The target is an ISL3 family transposase from Lactobacillaceae.

Target sequence: LNLQSTTYTLSERQKVQLVTMDLNAQYQTFVRRLFPNALIVFDRFHIVQLAGRALDHERLRVLKGINDHHDRNYKVLKSNWRLFHLAENQLETSQVKYYRGLNEYTTAQNVVDLGLKNFPQFAENYQTYQTILTFIRNRDRATLQQLVMNYRPNGTEMDTVMRTIQKNYLGIRNACLYDYSNGPLEGINRKIKELKRSYYGFSNLRHFFIRIKLIPA

Starting nanobody, numbered sequentially along the chain: QVQLQESGGGLVQAGGSLRLSCAASGRTSSLNAMGWFRQAPGKEREFVTAITWVIGITNYADSVKGRFTISRDNAKNTAYLQMNSLKPEDTAVYYCAGSNRFQTLGESSINYWGQGTQVTVSS

Here is the predicted structure of the unmutated complex.
């Protein structure tokens, strides 16, 4: 490994215990060479973003199939998309408020229930999304394991999210095991960009994020 | 408007097995989890096990882990509790529970209760 363009020696890099990075980063081989003793941990919020997008795309697909824009299902799904992205324990279950599209006072939980009840595939993706939120937020390895074991493809974008989780299982499980904070990553990220250009010739690094945590002695 | 129909309770000797069933009917499209709670005489009702409906995520109380297995048949809207290696301490009224929520273990999240079925484990 040519180290001419770095301020860190191999022995310094060997002390790095943990590296965080985005899922689907094409630079895993480079990071493994740069930090040979580090565990790779994938950014768990990127997983939530992928699952949220898949859920929202299924919502939009359902909306496209509802011709009557005065239909209650259309109004619920159109106007209240943010509710479907909240963790289940954040949905209000007792305090009512007015929902203009429904012309009634009700709870956020009931609005979500209404949006799910007639659309089985959307409801399936909602459960998958909530399961992903649960294992990410609670660092629940058992839930992650069961989700991967039990998931059945249904022909939606959620299938792609689940394949990504399956392919990167160990790095995602590590995200459940380790609590890390944003350290002084800016200088290291700059040096990683320099090394990557020197060794691999990459032209655009704007979406490449890496965080490094030294585990205290 | 979900109704839960329980079956399968009874008397069994210690070390024996029983299988409980709970069939859901009515507006089951909002039913996202099913499970069992139990209440022994003089004790508070306690969580036993639950399963989420679509993915099948299971949770068990520590006291039954390894001995009890929950499963479901989505086509029949029915959950099953296989209870093996039964002990006298498992004696209780077992209540089927249904929830519109996922992954909650507390009674406050339960929307539908069955009538309860007696399980008695003799020494």
């Amino acid at each position: 490994l040519n180290l001419q363009s770095t301020t860190y020696t191999l022995s310094e890099r060997q002390k790095v215990q943990l590296v965080t990075m985005d899922l689907n980063a094409q630079y895993q081989t480079f990071v493994r060479r740069l930090f040979p003793n580090a565990l790779i941990v994938f950014d768990r919020f990127h997983i939530v973003q992928l699952a949220g997008r898949a859920l929202d795309h299924e919502r939009l697909r359902v909306l496209k199939g509802i011709n009557d824009h005065h239909d209650r299902n259309y109004k619920v799904l159109k106007s209240n998309w943010r509710l479907f992205h909240l963790a289940e324990n954040q949905l209000e279950t007792s305090q009512v408020k007015y929902y203009r599209g429904l012309n009634e006072y009700t709870t956020a939980q009931n609005v979500v229930d209404l949006g799910l009840k007639n659309f089985p595939q959307f409801a399936e993706n909602y459960q998958t999304y909530q399961t992903i939120l649960t294992f990410i937020r609670n660092r629940d390895r058992a839930t992650l394991q069961q989700l991967v074991m039990n998931y059945r493809p249904n022909g939606t974008e959620m299938d792609t999210v689940m394949r990504t989780i399956q392919k990167n299982y160990l790095g995602i499980r590590n995200a459940c095991l380790y609590d890390y904070s944003n350290g002084p990553l800016e200088g290291i990220n700059r040096k990683i960009k320099e090394l990557k250009r020197s060794y691999y010739g990459f032209s655009n690094l704007r979406h490449f994020f890496i965080r490094i945590k030294l585990i205290p002695a | 408007q979900v109704q839960l129909q329980e079956s399968g309770g009874g008397l069994v000797q210690a070390g024996g097995s029983l299988r409980l069933s709970c069939a859901a009917s009515g507006r089951t499209s909002s039913l996202n989890a099913m499970g069992w709670f139990r209440q022994a005489p003089g004790k508070e009702r306690e969580f036993v096990t639950a399963i989420t409906w679509v993915i099948g995520i299971t949770n068990y109380a520590d006291s039954v882990k390894g001995r009890f297995t929950i499963s479901r048949d989505n086509a029949k809207n029915t959950a099953y509790l296989q209870m093996n290696s039964l002990k006298p301490e498992d004696t209780a009224v077992y209540y089927c529970a249904g929830s519109n929520r996922f992954q909650t273990l507390g009674e406050s999240s339960i929307n539908y209760w069955g009538q309860g079925t007696q399980v008695t484990v003799s020494s």

All structures and outcomes here are computer predictions, with nothing measured in a lab.

The first variant makes two CDR2 substitutions, T52N and T58A. T52 only grazes the target's Q127, while T58 hydrogen-bonds to target Q146 through both backbone and side chain. The variant comes out behind the starting design in the prediction. N52 gains a hydrogen bond to Q127, but A58 keeps only the backbone bond, and the binder's V54 and I55 lose some packing. These losses may outweigh the gains, which include new hydrogen bonds from CDR3.

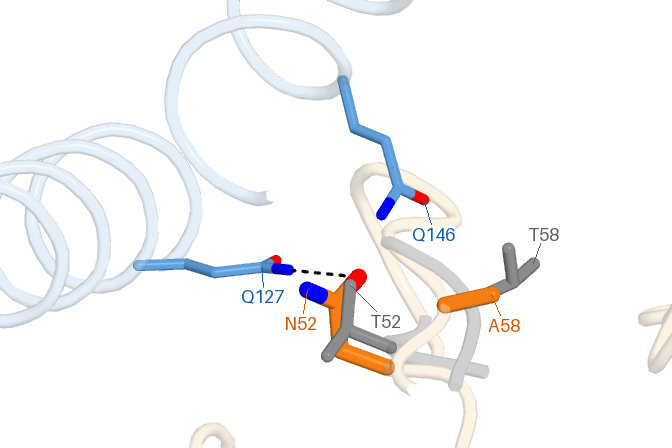
T52N and T58A beside target Q127 and Q146, with old side chains in gray, new ones in orange and target residues in blue. Throughout, dashed lines are the polar contacts of just the one model drawn; a bond that most other predictions lack is treated as absent in the text.

The starting design remains the template, meaning the best design so far, and next receives S29D in CDR1 and I57V in CDR2. S29 has no lasting contact, while I57 rests against target T131, Q146 and L147. In the prediction, this pair falls behind. D29 merely brushes target K117, and V57 reaches only Q146, suggesting that valine is too short to fill the site.

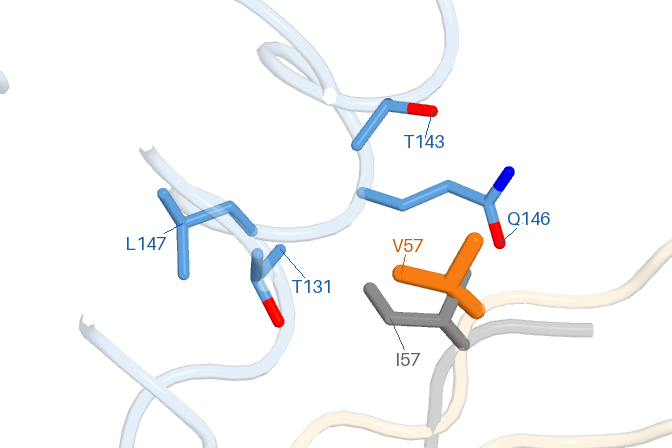
I57V among target T131, T143, Q146 and L147.

S29F comes with V54F, which replaces a CDR2 valine lying against target E124 and Q127. This variant comes out ahead and becomes the template. F29 settles against target K117, and F54 keeps the valine's packing partners, though not its backbone bond to Q127. In CDR3, R101 gains hydrogen bonds to target Q109 and the backbone of target L91. The rings probably bury more surface, but their contributions cannot be separated here.

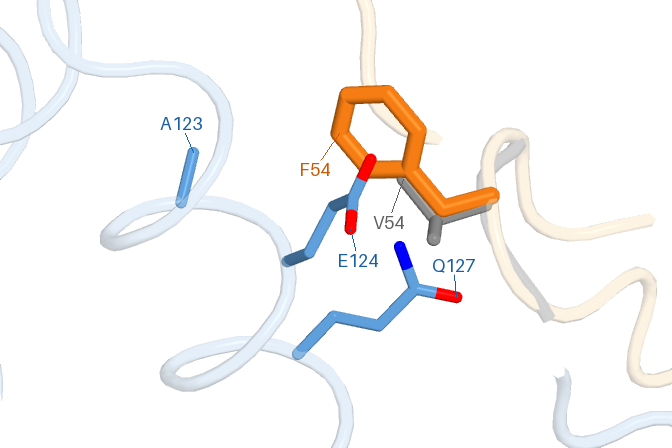
V54F next to target A123, E124 and Q127.

Next are T52A and R101E. In the new template, T52 hydrogen-bonds to target Q127, and R101 bonds to target Q109 and the backbone of E88 and L91. The prediction puts the variant far behind, with no reliable placement on the target. A negative charge near E88 is a plausible cause, although the loss of T52's hydroxyl may contribute.

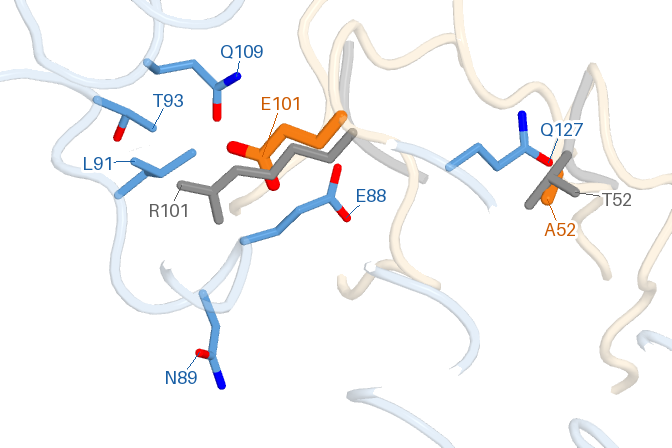
R101E and T52A laid onto the template's pose, near target E88, L91, Q109 and Q127.

I55K in CDR2 and F102G in CDR3 change two hydrophobic residues. I55 nestles against target Q127, T128 and L147, and F102 against target E88, Y126 and Q127. Together they come out far behind, and no convincing complex emerges. Lysine brings a charge to a partly nonpolar patch and glycine removes the ring altogether, so either could be responsible.

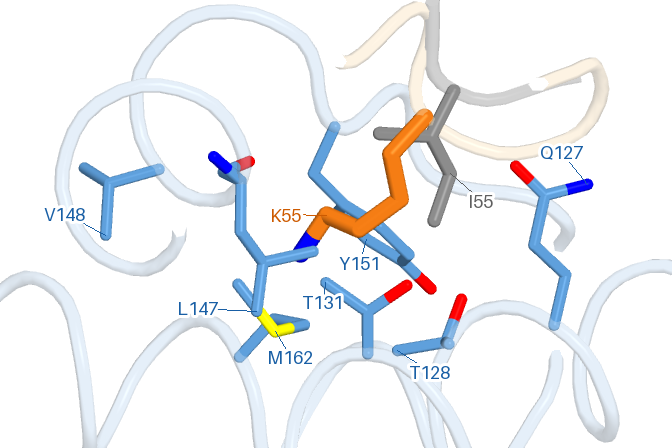
I55K laid onto the template's pose, with target Q127, T128, L147 and Y151.

Another variant combines I57Y with F102I, replacing the isoleucine on target T131, Q146 and L147 and the ring beside target Y126. It too lands far behind in the prediction. Its position on the target is uncertain, so there are no new contacts to read. Tyrosine may crowd position 57, and a branched isoleucine may be a poor stand-in for a flat ring at 102.

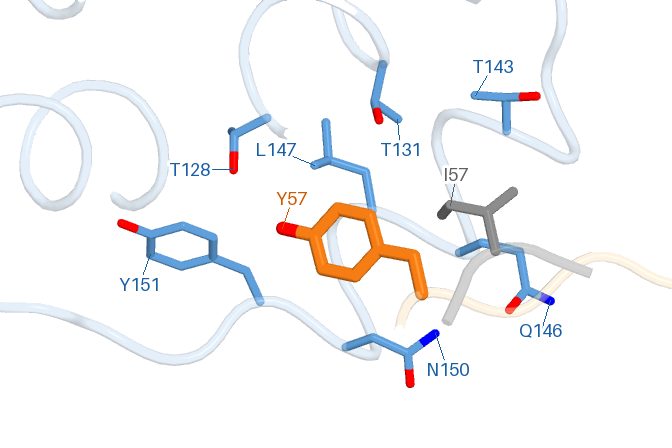
I57Y surrounded by target T131, T143, Q146 and L147.

I55M and F102V keep both positions hydrophobic. Besides its packing, I55 makes backbone hydrogen bonds to target Q127 and N150, while F102 leans on target E88, Y126 and Q127. The template stays ahead of this variant. M55 shifts toward target Y151 and lets go of Q127 and T128, and V102 trades Y126 and Q127 for target Q130. Shape seems to matter here as well as hydrophobicity.

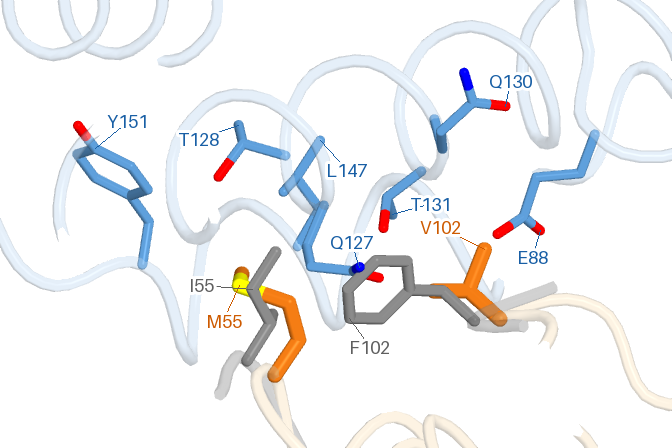
I55M and F102V with target E88, Q127, Q130, L147 and Y151.

F54N and R101S put small polar residues in place of the ring on target E124 and Q127 and the arginine reaching target E88, L91 and Q109. The result comes out far behind, without a dependable binding arrangement. Asparagine probably covers less surface than the ring, and serine is likely too short for arginine's hydrogen bonds.

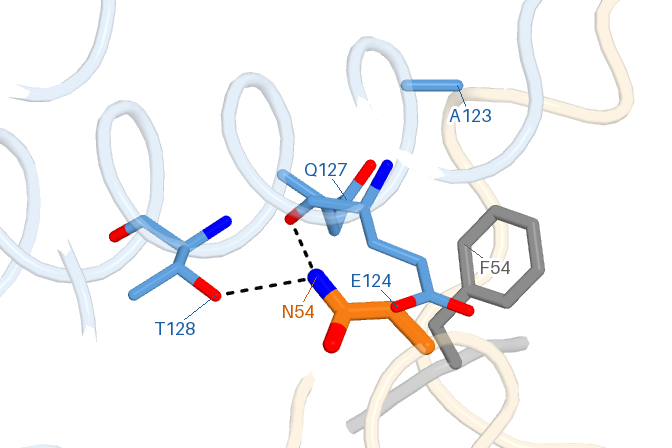
F54N near target A123, E124, Q127 and T128.

Two threonines change in T58L and T104R. T58 hydrogen-bonds to target Q146, and T104 in CDR3 just skims target N89. This combination finishes far behind in the prediction. L58 retains only the backbone bond, R104 finds no stable partner, and the binder's R101 loses its bond to target L91. As with T58A, the missing hydroxyl may be part of the cost, and the added arginine may unsettle CDR3.

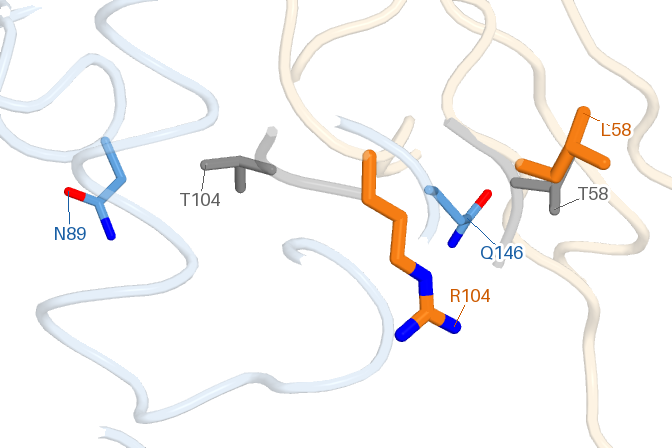
T104R and T58L with target N89 and Q146.

I57Q is paired with Q103H. I57 sits on target T131, Q146 and L147, while Q103 in CDR3 lies along target Q130 and hydrogen-bonds to T131 and, through the backbone, E88. The variant trails far behind and cannot be placed with confidence. A polar amide may suit the L147 patch poorly, and histidine may not reproduce glutamine's reach.

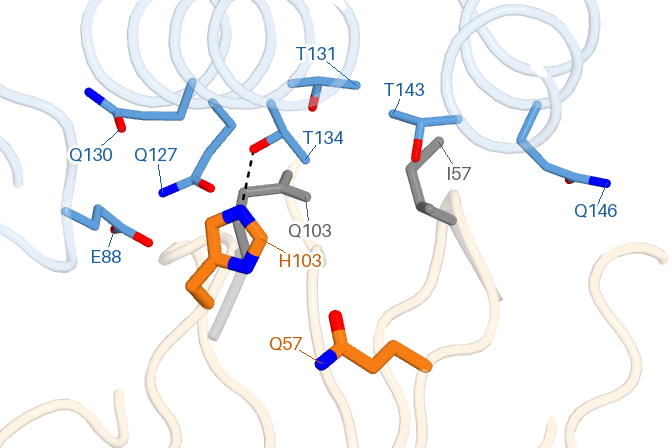
Q103H and I57Q alongside target E88, Q130, T131, T134 and Q146.

G56L and F102Q alter a CDR2 glycine, whose backbone bonds to target N150, and the ring against target E88, Y126 and Q127. The prediction places them behind the template. L56 keeps the backbone bond. Q102 gains a hydrogen bond to target T131 but no longer presses against E88 or Y126, and the binder's I55 loses its hold on Q127. The new polar contact apparently does not repay those losses.

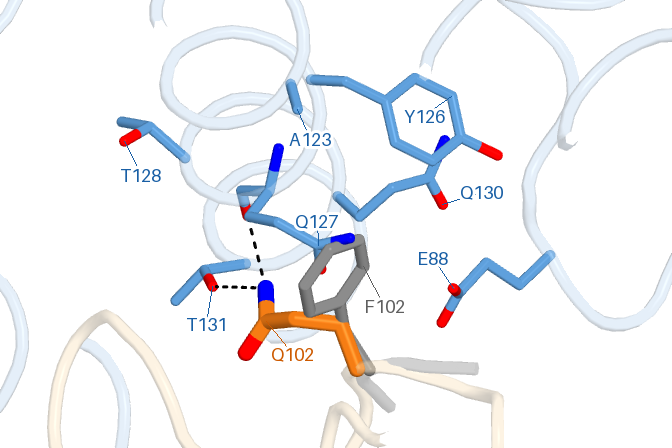
F102Q among target E88, Y126, Q127 and T131.

With F29L and I57S, the residues replaced are the ring on target K117 and the isoleucine on target T131, Q146 and L147. This variant comes out far behind. No trustworthy complex is predicted, perhaps because serine is too small and polar to cover the surface that isoleucine does, though F29L could share the blame.

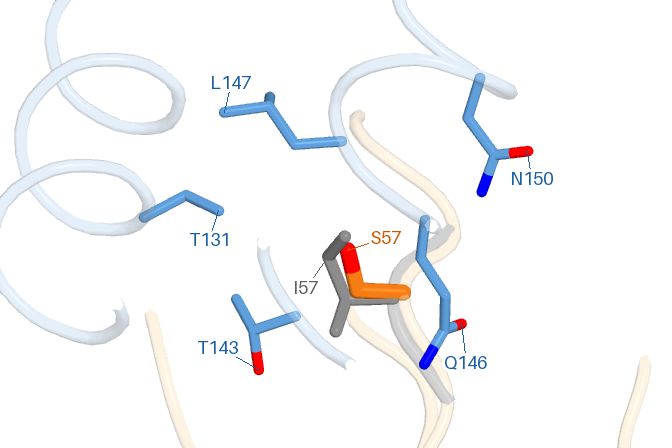
I57S laid onto the template's pose, near target T131, Q146 and L147.

F54Q arrives with N100K in CDR3. F54 covers target E124 and Q127, whereas N100 makes only glancing contact with target E88 and D113. The pair ends up far behind in the prediction. Q54 still meets target A123 and Q127, but K100 holds no contact despite the acidic residues nearby. The binder's I55 and G56 lose their backbone bonds to target N150, and I55 leaves L147, suggesting that CDR2 has slipped.

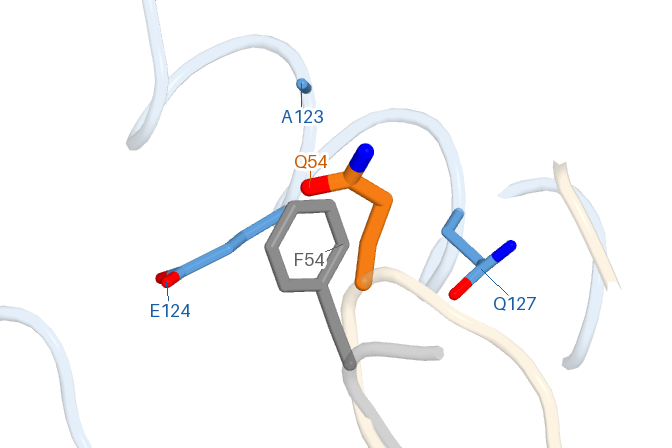
F54Q beside target A123, E124 and Q127.

F29E and F54T replace the rings that touch target K117 and target E124 and Q127, respectively. The variant comes out behind. E29 forms no lasting salt bridge with K117, and T54 hydrogen-bonds to Q127 but gives up the packing. This fits the idea that covering surface at position 54 is worth more than a polar contact.

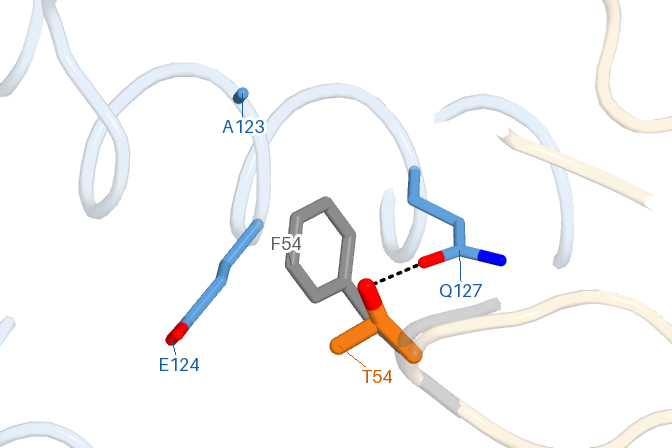
F54T with target A123, E124 and Q127.

F29S restores the original serine in place of the ring on target K117, and L105P changes a CDR3 leucine with no regular target contact. The prediction puts this variant ahead, and both substitutions enter the template. S29 hardly reaches K117, and P105 has no steady partner, so the contacts do not explain the gain. Proline may stiffen CDR3 in a useful shape. The ring at 29, at least, appears dispensable.

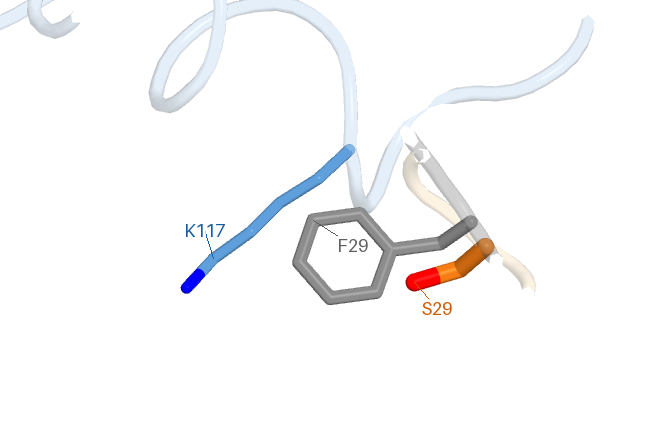
F29S next to target K117.

F102Y and I110V both fall in CDR3. F102 now rests on target Y126 and Q127 with a backbone bond to E88, while I110 has no persistent contact. This variant comes out ahead and is carried forward. Y102 keeps those contacts, extends to target L116 and A123, and adds a backbone hydrogen bond with Q127. Next door, R101 forms salt bridges with target E88 and D113, and the binder's N32 gains a backbone bond to Q127 as T52 loses its own hydrogen bond there. V110 stays off the interface, making tyrosine the likelier contributor, though it is not tested alone.

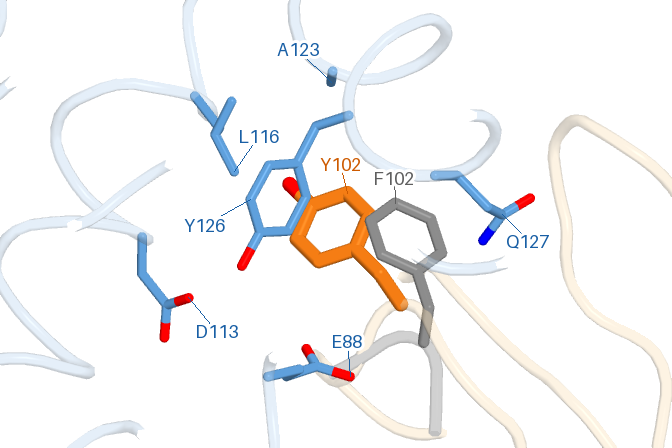
F102Y among target E88, D113, L116, A123, Y126 and Q127.

R101K and Y102L replace the arginine that bridges target E88 and D113 and the tyrosine spanning target L116, A123, Y126 and Q127. In the prediction they come out far behind. K101 still hydrogen-bonds to target Q109 but makes neither salt bridge, and L102 loses L116, A123 and Y126, lying instead against E88, Q127 and Q130. Keeping charge and hydrophobicity seems insufficient without arginine's broad guanidinium group and the aromatic ring.

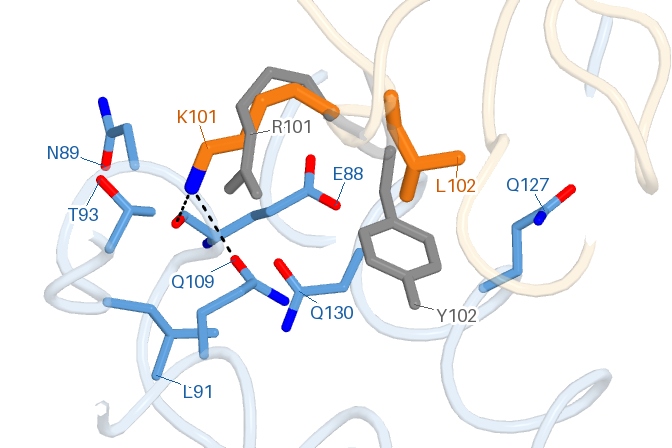
Y102L and R101K, with the template laid onto the variant's pose, near target E88, Q109, Q127 and Q130.

The best design overall carries V54F, F102Y, L105P and I110V, with position 29 back at serine. It comes out far ahead of the starting nanobody, and its interface is predicted with confidence.

Final sequence: QVQLQESGGGLVQAGGSLRLSCAASGRTSSLNAMGWFRQAPGKEREFVTAITWFIGITNYADSVKGRFTISRDNAKNTAYLQMNSLKPEDTAVYYCAGSNRYQTPGESSVNYWGQGTQVTVSS

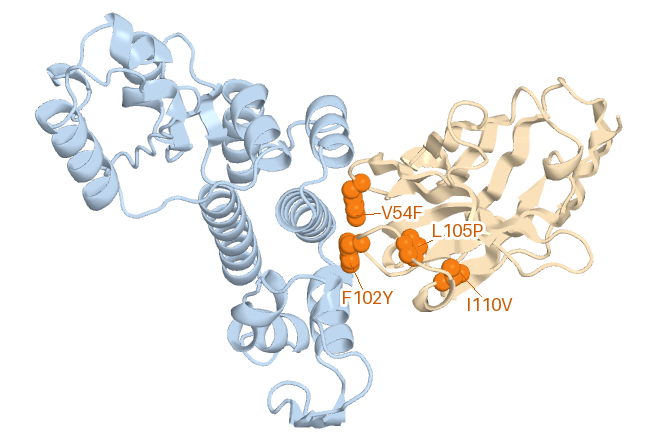
The whole final complex, with the target in pale blue, the binder in pale orange and side chains that differ from the start as orange spheres.

The predictions favor a binder that grips the target helix around Q127 with both CDR2 and CDR3. Because substitutions come in pairs, the preference at each position is an inference. In CDR2, the favored pattern is an aromatic ring at 54 over target A123, E124 and Q127, isoleucines at 55 and 57 around target L147, and a threonine at 58 whose hydroxyl bonds to target Q146. The backbone at 55 and 56 should stay within bonding reach of target N150.

In CDR3, the predictions favor arginine at 101 for target E88, Q109 and D113, an aromatic residue at 102, preferably tyrosine, for target L116, A123 and Y126, and glutamine at 103 for target Q130, T131 and T134. Proline at 105 and valine at 110 accompany gains without steady contacts of their own. The changes to avoid are polar residues at 54, 55 or 57, a smaller or bulkier side chain at 57, loss of the hydroxyl at 58, a short or acidic residue at 101, and loss of the ring at 102. Even conservative swaps such as I57V, I55M and R101K appear only in variants that come out behind in the prediction.